The target is a SIS (sugar isomerase) domain-containing protein from Lactobacillales. Its binding site lies along a helix near the N-terminus, the loop leading into it, and part of a helix near the C-terminus.

Target sequence: MKDYLKEIDQEVSTTLDQIDRASLADAIAMIMNGKRVFVDGEGRSGFIGKCFAMRMMHLGFTSYVIGETNTPHFKKDDVLVSISGSGKTGSLLLHTKKAKKFGVKVIAVTTDSEAPLAKQADKIIKVHATTRGALGHRESVQLLGSLFDQSVHLLLDDICLVISHEKKISNAEATANHF

Starting design, a 77-residue helical minibinder: GLSESAIRYLKEKGAPEDLRRQVARLLESAEKSKNPEVRRYYLREAAALMGGDDERASRELEKLLRALVEEAEADSQ

This is the structural model for those sequences.
Amino acid sequence: MKDYLKEIDQEVSTTLDQIDRASLADAIAMIMNGKRVFVDGEGRSGFIGKCFAMRMMHLGFTSYVIGETNTPHFKKDDVLVSISGSGKTGSLLLHTKKAKKFGVKVIAVTTDSEAPLAKQADKIIKVHATTRGALGHRESVQLLGSLFDQSVHLLLDDICLVISHEKKISNAEATANHF
Amino acid sequence: GLSESAIRYLKEKGAPEDLRRQVARLLESAEKSKNPEVRRYYLREAAALMGGDDERASRELEKLLRALVEEAEADSQ
């Protein structure tokens, strides 16, 4: 019997090790410099974005998810975190174009630093994960973009943890903001 | 500047080129940052890379980097 738990764990660990730390630091710095944080993504990437937005709220940030009823208009110095494995998701490209018109700083989280989303972004976090098996020899044993989604979830949790330490926000303080 | 000194230190320690490049980039970003919180974060990350698995070394390097930045700012005023 293959141990898929161990294979998944190893694939995620390898993917996270490949993330450029200076690029990650730049994204974290951009978030700390920003006024409000918006998140965008479709499908499972959207769910991961919501997880991140909630954790940012626990840390005392004003955070919004693109497409929700109470999401306000962009303002200068907002930060948009846009999550797309392919970097070609049409709705995200449209939202990013709008954000840039209003002086919003954009962080692209994607597998493809040459894709349209990455080319529009101010900072890029490249996640070295296969998407749904379309990119050839680096194919994961996992289904669809599961490796990307898992890796991004942990990556965004790391960003939150780092920011909590930089701002000296304890787990008890973050928990106190939970509904 | 500060990145040149850090690169020399890392070369003497035998650090690989990629690590030296990342540290230099982080220190340059720290020097350009107007926000003190962000500048401290960049210095902490640079120190963490320089110290590797040695947490005590990382903390001592962070203190050194912060002191050098504070001294440079005082001299420029």

The site spans target Ile19 to Asn33 and Val162 to Lys167, with a nonpolar patch bordered by charged and polar side chains. All structures and binding effects here were computed and would need experiments to confirm them.

## Candidate 1: Y42M

Binder Tyr42, on helix 3, lay against target Ala25 and Ala29 and hydrogen-bonded to Asp26. With Y42M, predicted affinity was essentially unchanged, and the starting design stayed. Methionine touched only Ala25, suggesting that the hydrogen bond was dispensable.

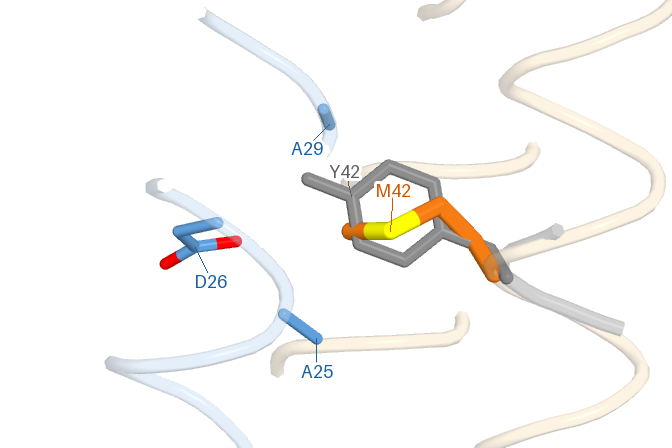
Y42M beside target Ala25, Asp26 and Ala29, with the old side chain gray, the new one orange and target residues blue. The close-ups each come from a single predicted structure, whose polar contacts are dashed; the description keeps to bonds found in a majority of the models.

## Candidate 2: E37W/Y41R

On helix 3, binder Glu37 formed a salt bridge with target Lys167, while Tyr41 covered Ala25, Ile28, Met32, Val162 and Glu166. Predicted affinity fell sharply with E37W/Y41R, and no reliable binding pose emerged. Losing the bridge or putting a charge on a largely nonpolar patch could each be responsible.

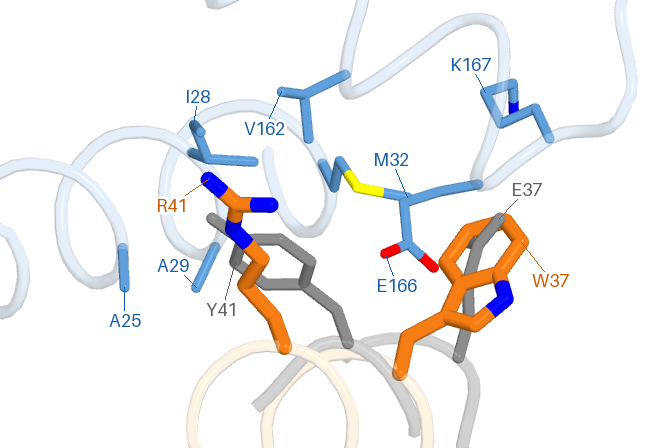
E37W/Y41R with target Ala25, Ile28, Met32, Val162, Glu166 and Lys167.

## Candidate 3: R21F/Q22Y

On helix 2, binder Arg21 had no steady partner, and Gln22 hydrogen-bonded to the backbone of the target's Arg21. R21F/Q22Y was computed to be strongly unfavorable. The binder's placement became uncertain, perhaps because aromatic rings suited this polar edge poorly.

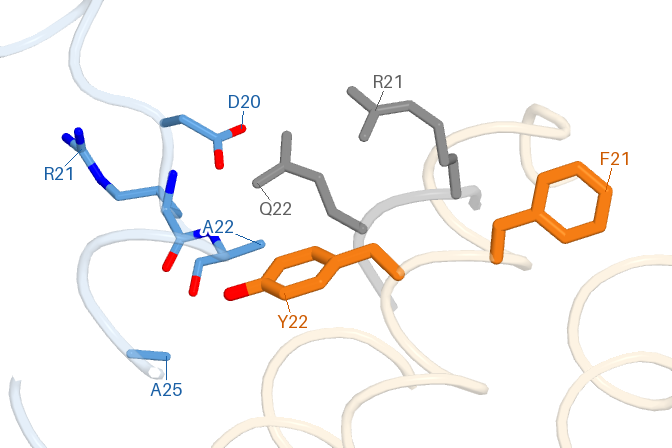
R21F/Q22Y near target Asp20, Arg21, Ala22 and Ala25.

## Candidate 4: R44N

Binder Arg44 reached from helix 3 to form a salt bridge with target Glu166. R44N was expected to hurt binding and gave no dependable pose. Asparagine, short and neutral, probably could not replace that long-reaching interaction.

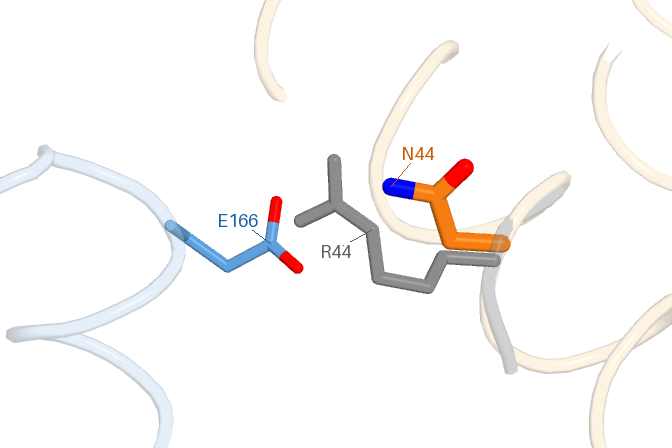
R44N opposite target Glu166.

## Candidate 5: E37K/R44K

These mutations altered the binder's salt bridges from Glu37 to target Lys167 and from Arg44 to target Glu166. Predicted affinity fell, and the docking was again uncertain. Binder Lys37 may have repelled Lys167, or Lys44 may have been a poor substitute for arginine despite keeping the charge.

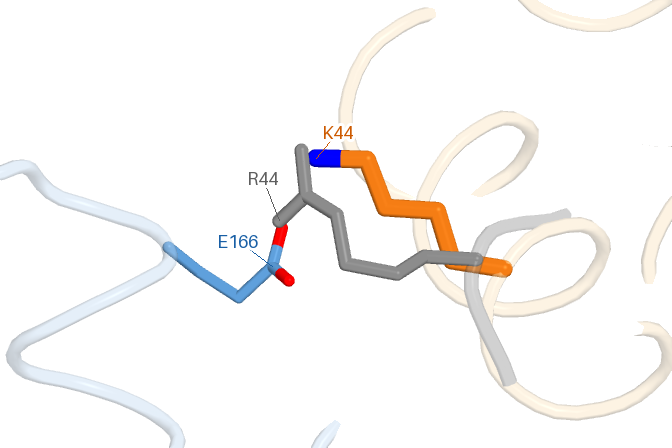
R44K opposite target Glu166.

## Candidate 6: L26A/S29F

On helix 2, binder Leu26 rested on target Ala22, and Ser29 only grazed Asp26. L26A/S29F was expected to hurt considerably, with no trustworthy complex to inspect. Plausibly, alanine gave up nonpolar packing or phenylalanine crowded the interface.

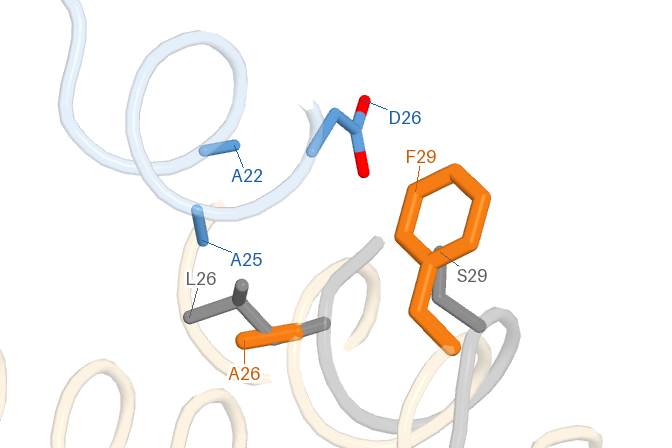
L26A/S29F laid onto the earlier design's pose, with target Ala22, Ala25 and Asp26.

## Candidate 7: R25K

Binder Arg25, on helix 2, bridged to target Asp20 and Asp26 and leaned on Ala22. R25K was computed to be about neutral and was not kept. Lysine retained only the Ala22 contact, so a long, positive side chain near these acids may have sufficed without steady salt bridges.

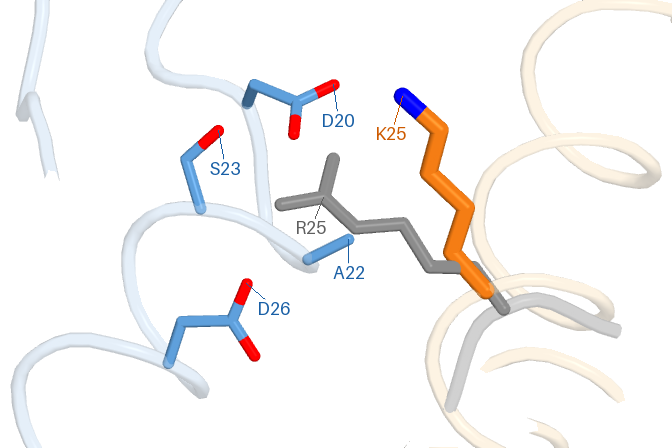
R25K among target Asp20, Ala22, Ser23 and Asp26.

## Candidate 8: K11R/S33E

Neither binder Lys11, on helix 1, nor Ser33, in the loop after helix 2, had steady contact with the target. With K11R/S33E, predicted affinity rose sharply, making this the best design so far.

Binder Glu33 hydrogen-bonded to target Asn33, while Arg11 still had no partner. Elsewhere, binder Arg21 gained a salt bridge to target Asp20, and binder Glu37 met target Met32 as Tyr41 left it. Glutamate's extra reach is an attractive explanation, although neither mutation was tested alone.

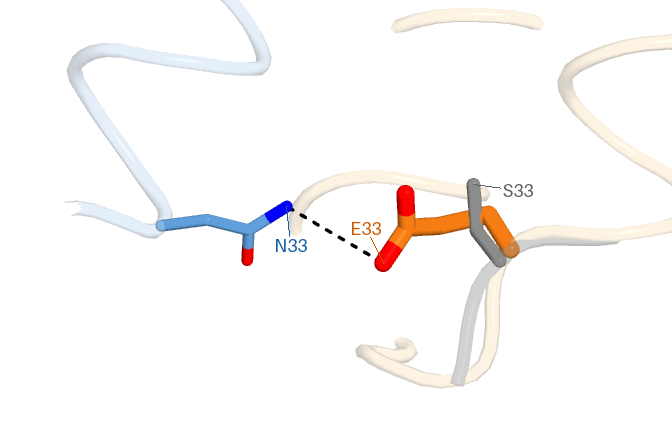
S33E beside target Asn33.

## Candidate 9: L26V/E33T

In the new best design, binder Leu26 touched target Ala22 and Glu33 bonded to target Asn33. L26V/E33T was computed to be highly unfavorable. Valine still met Ala22, but threonine made no lasting contact, and binder Arg21 lost its bridge to target Asp20. The missing bonds may explain the drop, as may valine's weaker preference for helices.

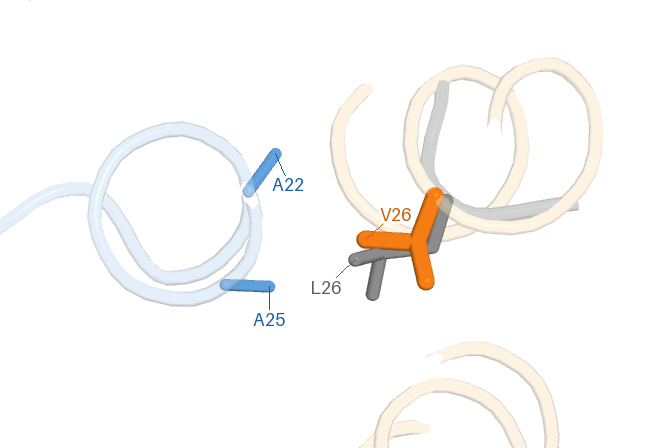
L26V near target Ala22 and Ala25.

## Candidate 10: L26E/L49V

Binder Leu26 sat on target Ala22, and Leu49, on helix 3, lay against the target's Arg21. Predicted affinity fell steeply with L26E/L49V, leaving the binding mode unresolved. A carboxylate against a methyl group is a poor match, and valine may have been too short at position 49.

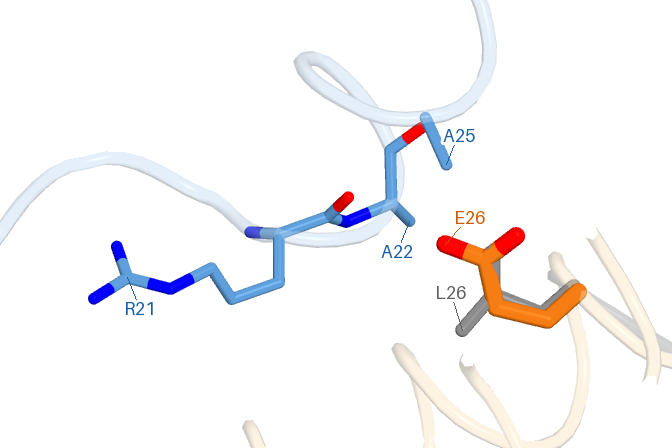
L26E laid onto the earlier design's pose, with target Arg21, Ala22 and Ala25.

## Candidate 11: E33Y

Here only binder Glu33, the hydrogen-bond partner of target Asn33, was replaced. E33Y was expected to hurt binding. Tyrosine lay against target Ala29 and Asn33 without that bond, and binder Arg21 again lost target Asp20. New packing appeared nearby but apparently did not compensate, which supports a role for the glutamate itself.

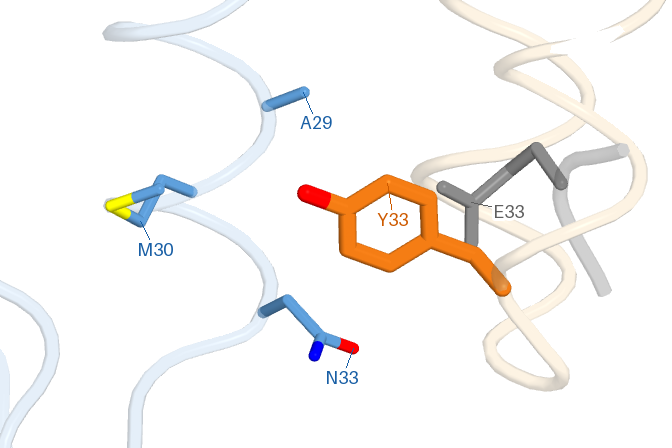
E33Y with target Ala29, Met30 and Asn33.

## Candidate 12: Y41W/E45Q

Binder Tyr41 now covered target Ala25, Ile28, Val162 and Glu166, while Glu45, a helical turn away, just brushed Ala25. For Y41W/E45Q, predicted affinity fell a long way.

Yet tryptophan added target Ala29 and Met32 and a hydrogen bond to the Ala25 backbone, and binder Gln45 packed against Ala25. Binder Arg21 lost target Asp20, and Glu37 lost Met32. The larger ring may have shifted the binder, though removing the charge at position 45 could also have mattered.

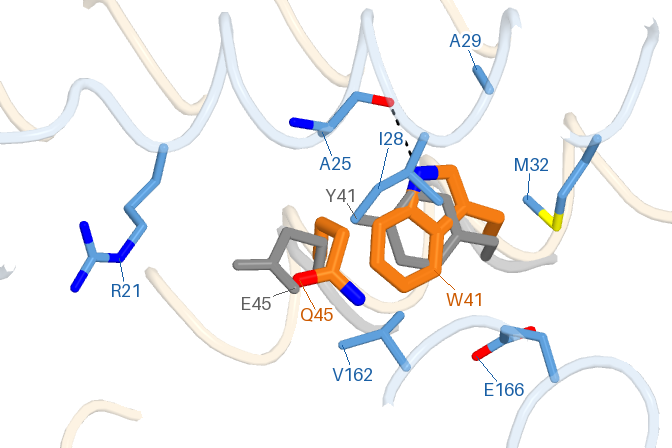
Y41W/E45Q with target Arg21, Ala25, Ile28, Ala29, Met32, Val162 and Glu166.

## Candidate 13: R25N/V38N

Binder Arg25 engaged target Asp20, Ala22, Ser23 and Asp26, and Val38, on helix 3, nestled against Ala29 and Met32. R25N/V38N was expected to hurt badly, and the binder could not be placed with confidence. Asparagine lacks the length and charge that lysine had preserved at position 25, and it was probably too polar for position 38.

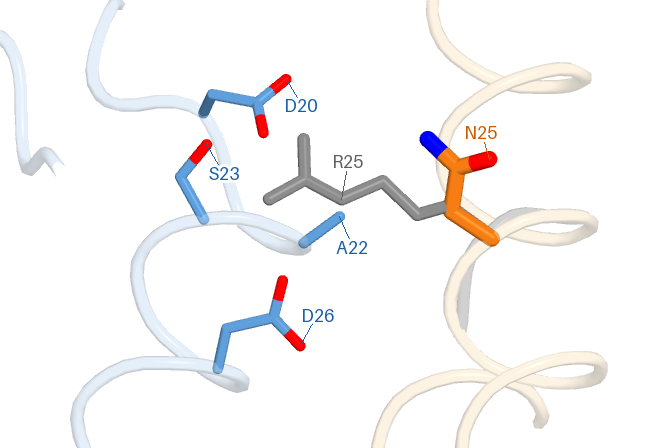
R25N laid onto the earlier design's pose, with target Asp20, Ala22, Ser23 and Asp26.

## Candidate 14: R21K

Binder Arg21 formed a salt bridge with target Asp20. R21K left predicted affinity about level, so arginine stayed. Lysine found no steady partner, which suggests that losing this bridge alone did not explain the earlier drops.

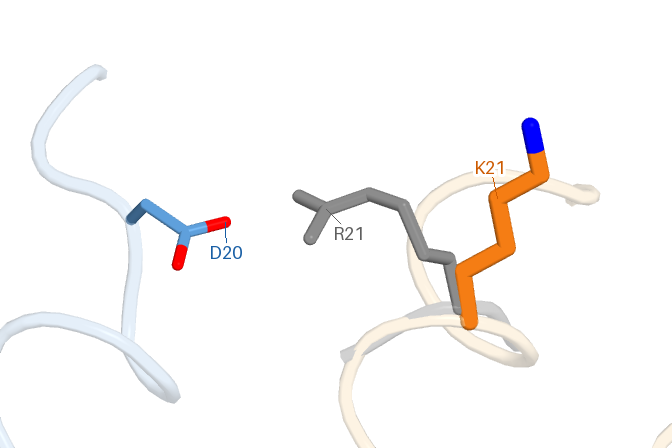
R21K near target Asp20.

## Candidate 15: Y41M

This time binder Tyr41, lying over target Ala25, Ile28, Val162 and Glu166, was changed alone. Y41M was computed to be favorable and became the best design so far. Methionine gave up Val162, gained Ala29 and kept the rest, while binder Arg25 lost target Ser23 and Glu37 lost Met32. A flexible, nonpolar chain probably fitted this patch better than a rigid ring.

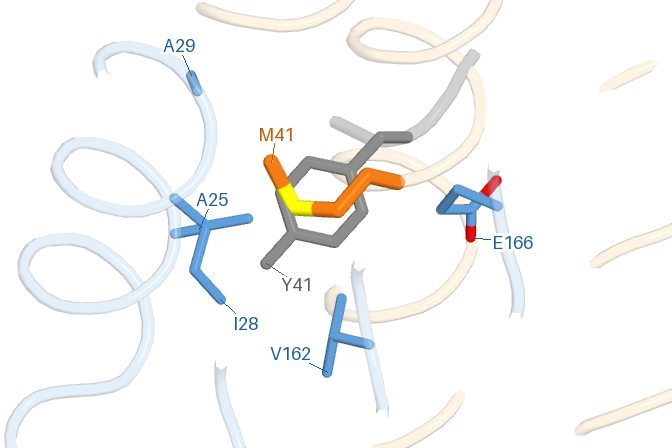
Y41M against target Ala25, Ile28, Ala29, Val162 and Glu166.

## Candidate 16: R20Q

Binder Arg20, on helix 2, made no lasting contact with the target. R20Q had little effect on predicted affinity and was not carried forward. Glutamine made no contact either, consistent with a position outside the interface.

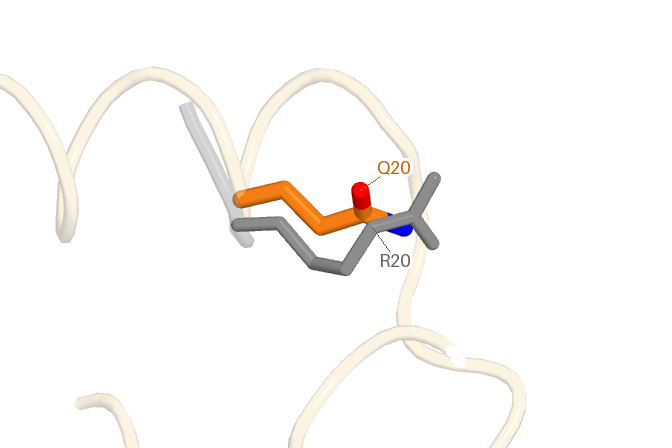
R20Q, with no target residue close enough to be drawn.

## Candidate 17: A24G/A48I

Binder Ala24, on helix 2, and Ala48, on helix 3, both lacked steady target contacts. Predicted affinity rose with A24G/A48I, and the pair was kept. Neither new residue engaged the target, so the contacts do not explain the gain. Repacking between the binder's helices is one possibility.

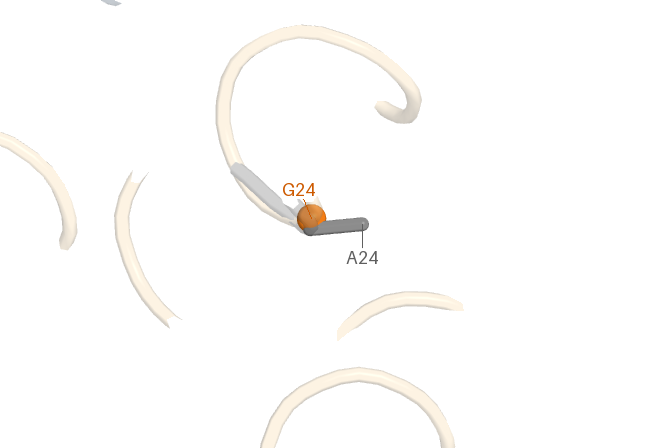
A24G, with no target residue close enough to be drawn.

## The final design and what the target wants

The best design overall carried K11R/A24G/S33E/Y41M/A48I. Its interface was confidently modelled, and its predicted affinity was far above that of the starting design.

Final sequence: GLSESAIRYLREKGAPEDLRRQVGRLLESAEKEKNPEVRRMYLREAAILMGGDDERASRELEKLLRALVEEAEADSQ

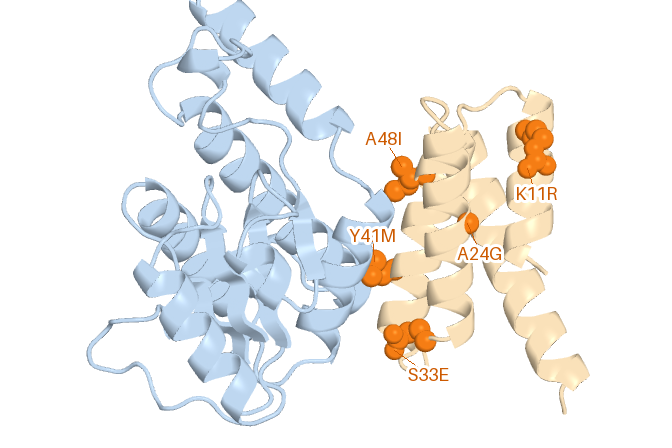
The final complex, with the target pale blue, the binder pale orange and side chains that differ from the start as orange spheres.

The predictions favor a nonpolar center on binder helix 3: flexible methionine at position 41 over target Ala25, Ile28 and Ala29, Val38 against target Ala29 and Met32, and tyrosine or methionine at 42. They also support keeping binder Leu26 on target Ala22 and Leu49 on target Arg21, although these, like Val38, were only changed in pairs.

Around that center, they favor binder Glu33 for target Asn33, Glu37 opposite target Lys167, and arginine or lysine at 21 and 25 near the target's aspartates. Arginine is preferred at binder position 44, where it finally contacted target His165 rather than Glu166.

They argue against charged or polar residues on the nonpolar contacts and against shortening the binder's side chains at 33 and 44. Bulk added merely for contact also looks unwise, since designs with Trp41 or Tyr33 touched more of the target yet were predicted to bind less well.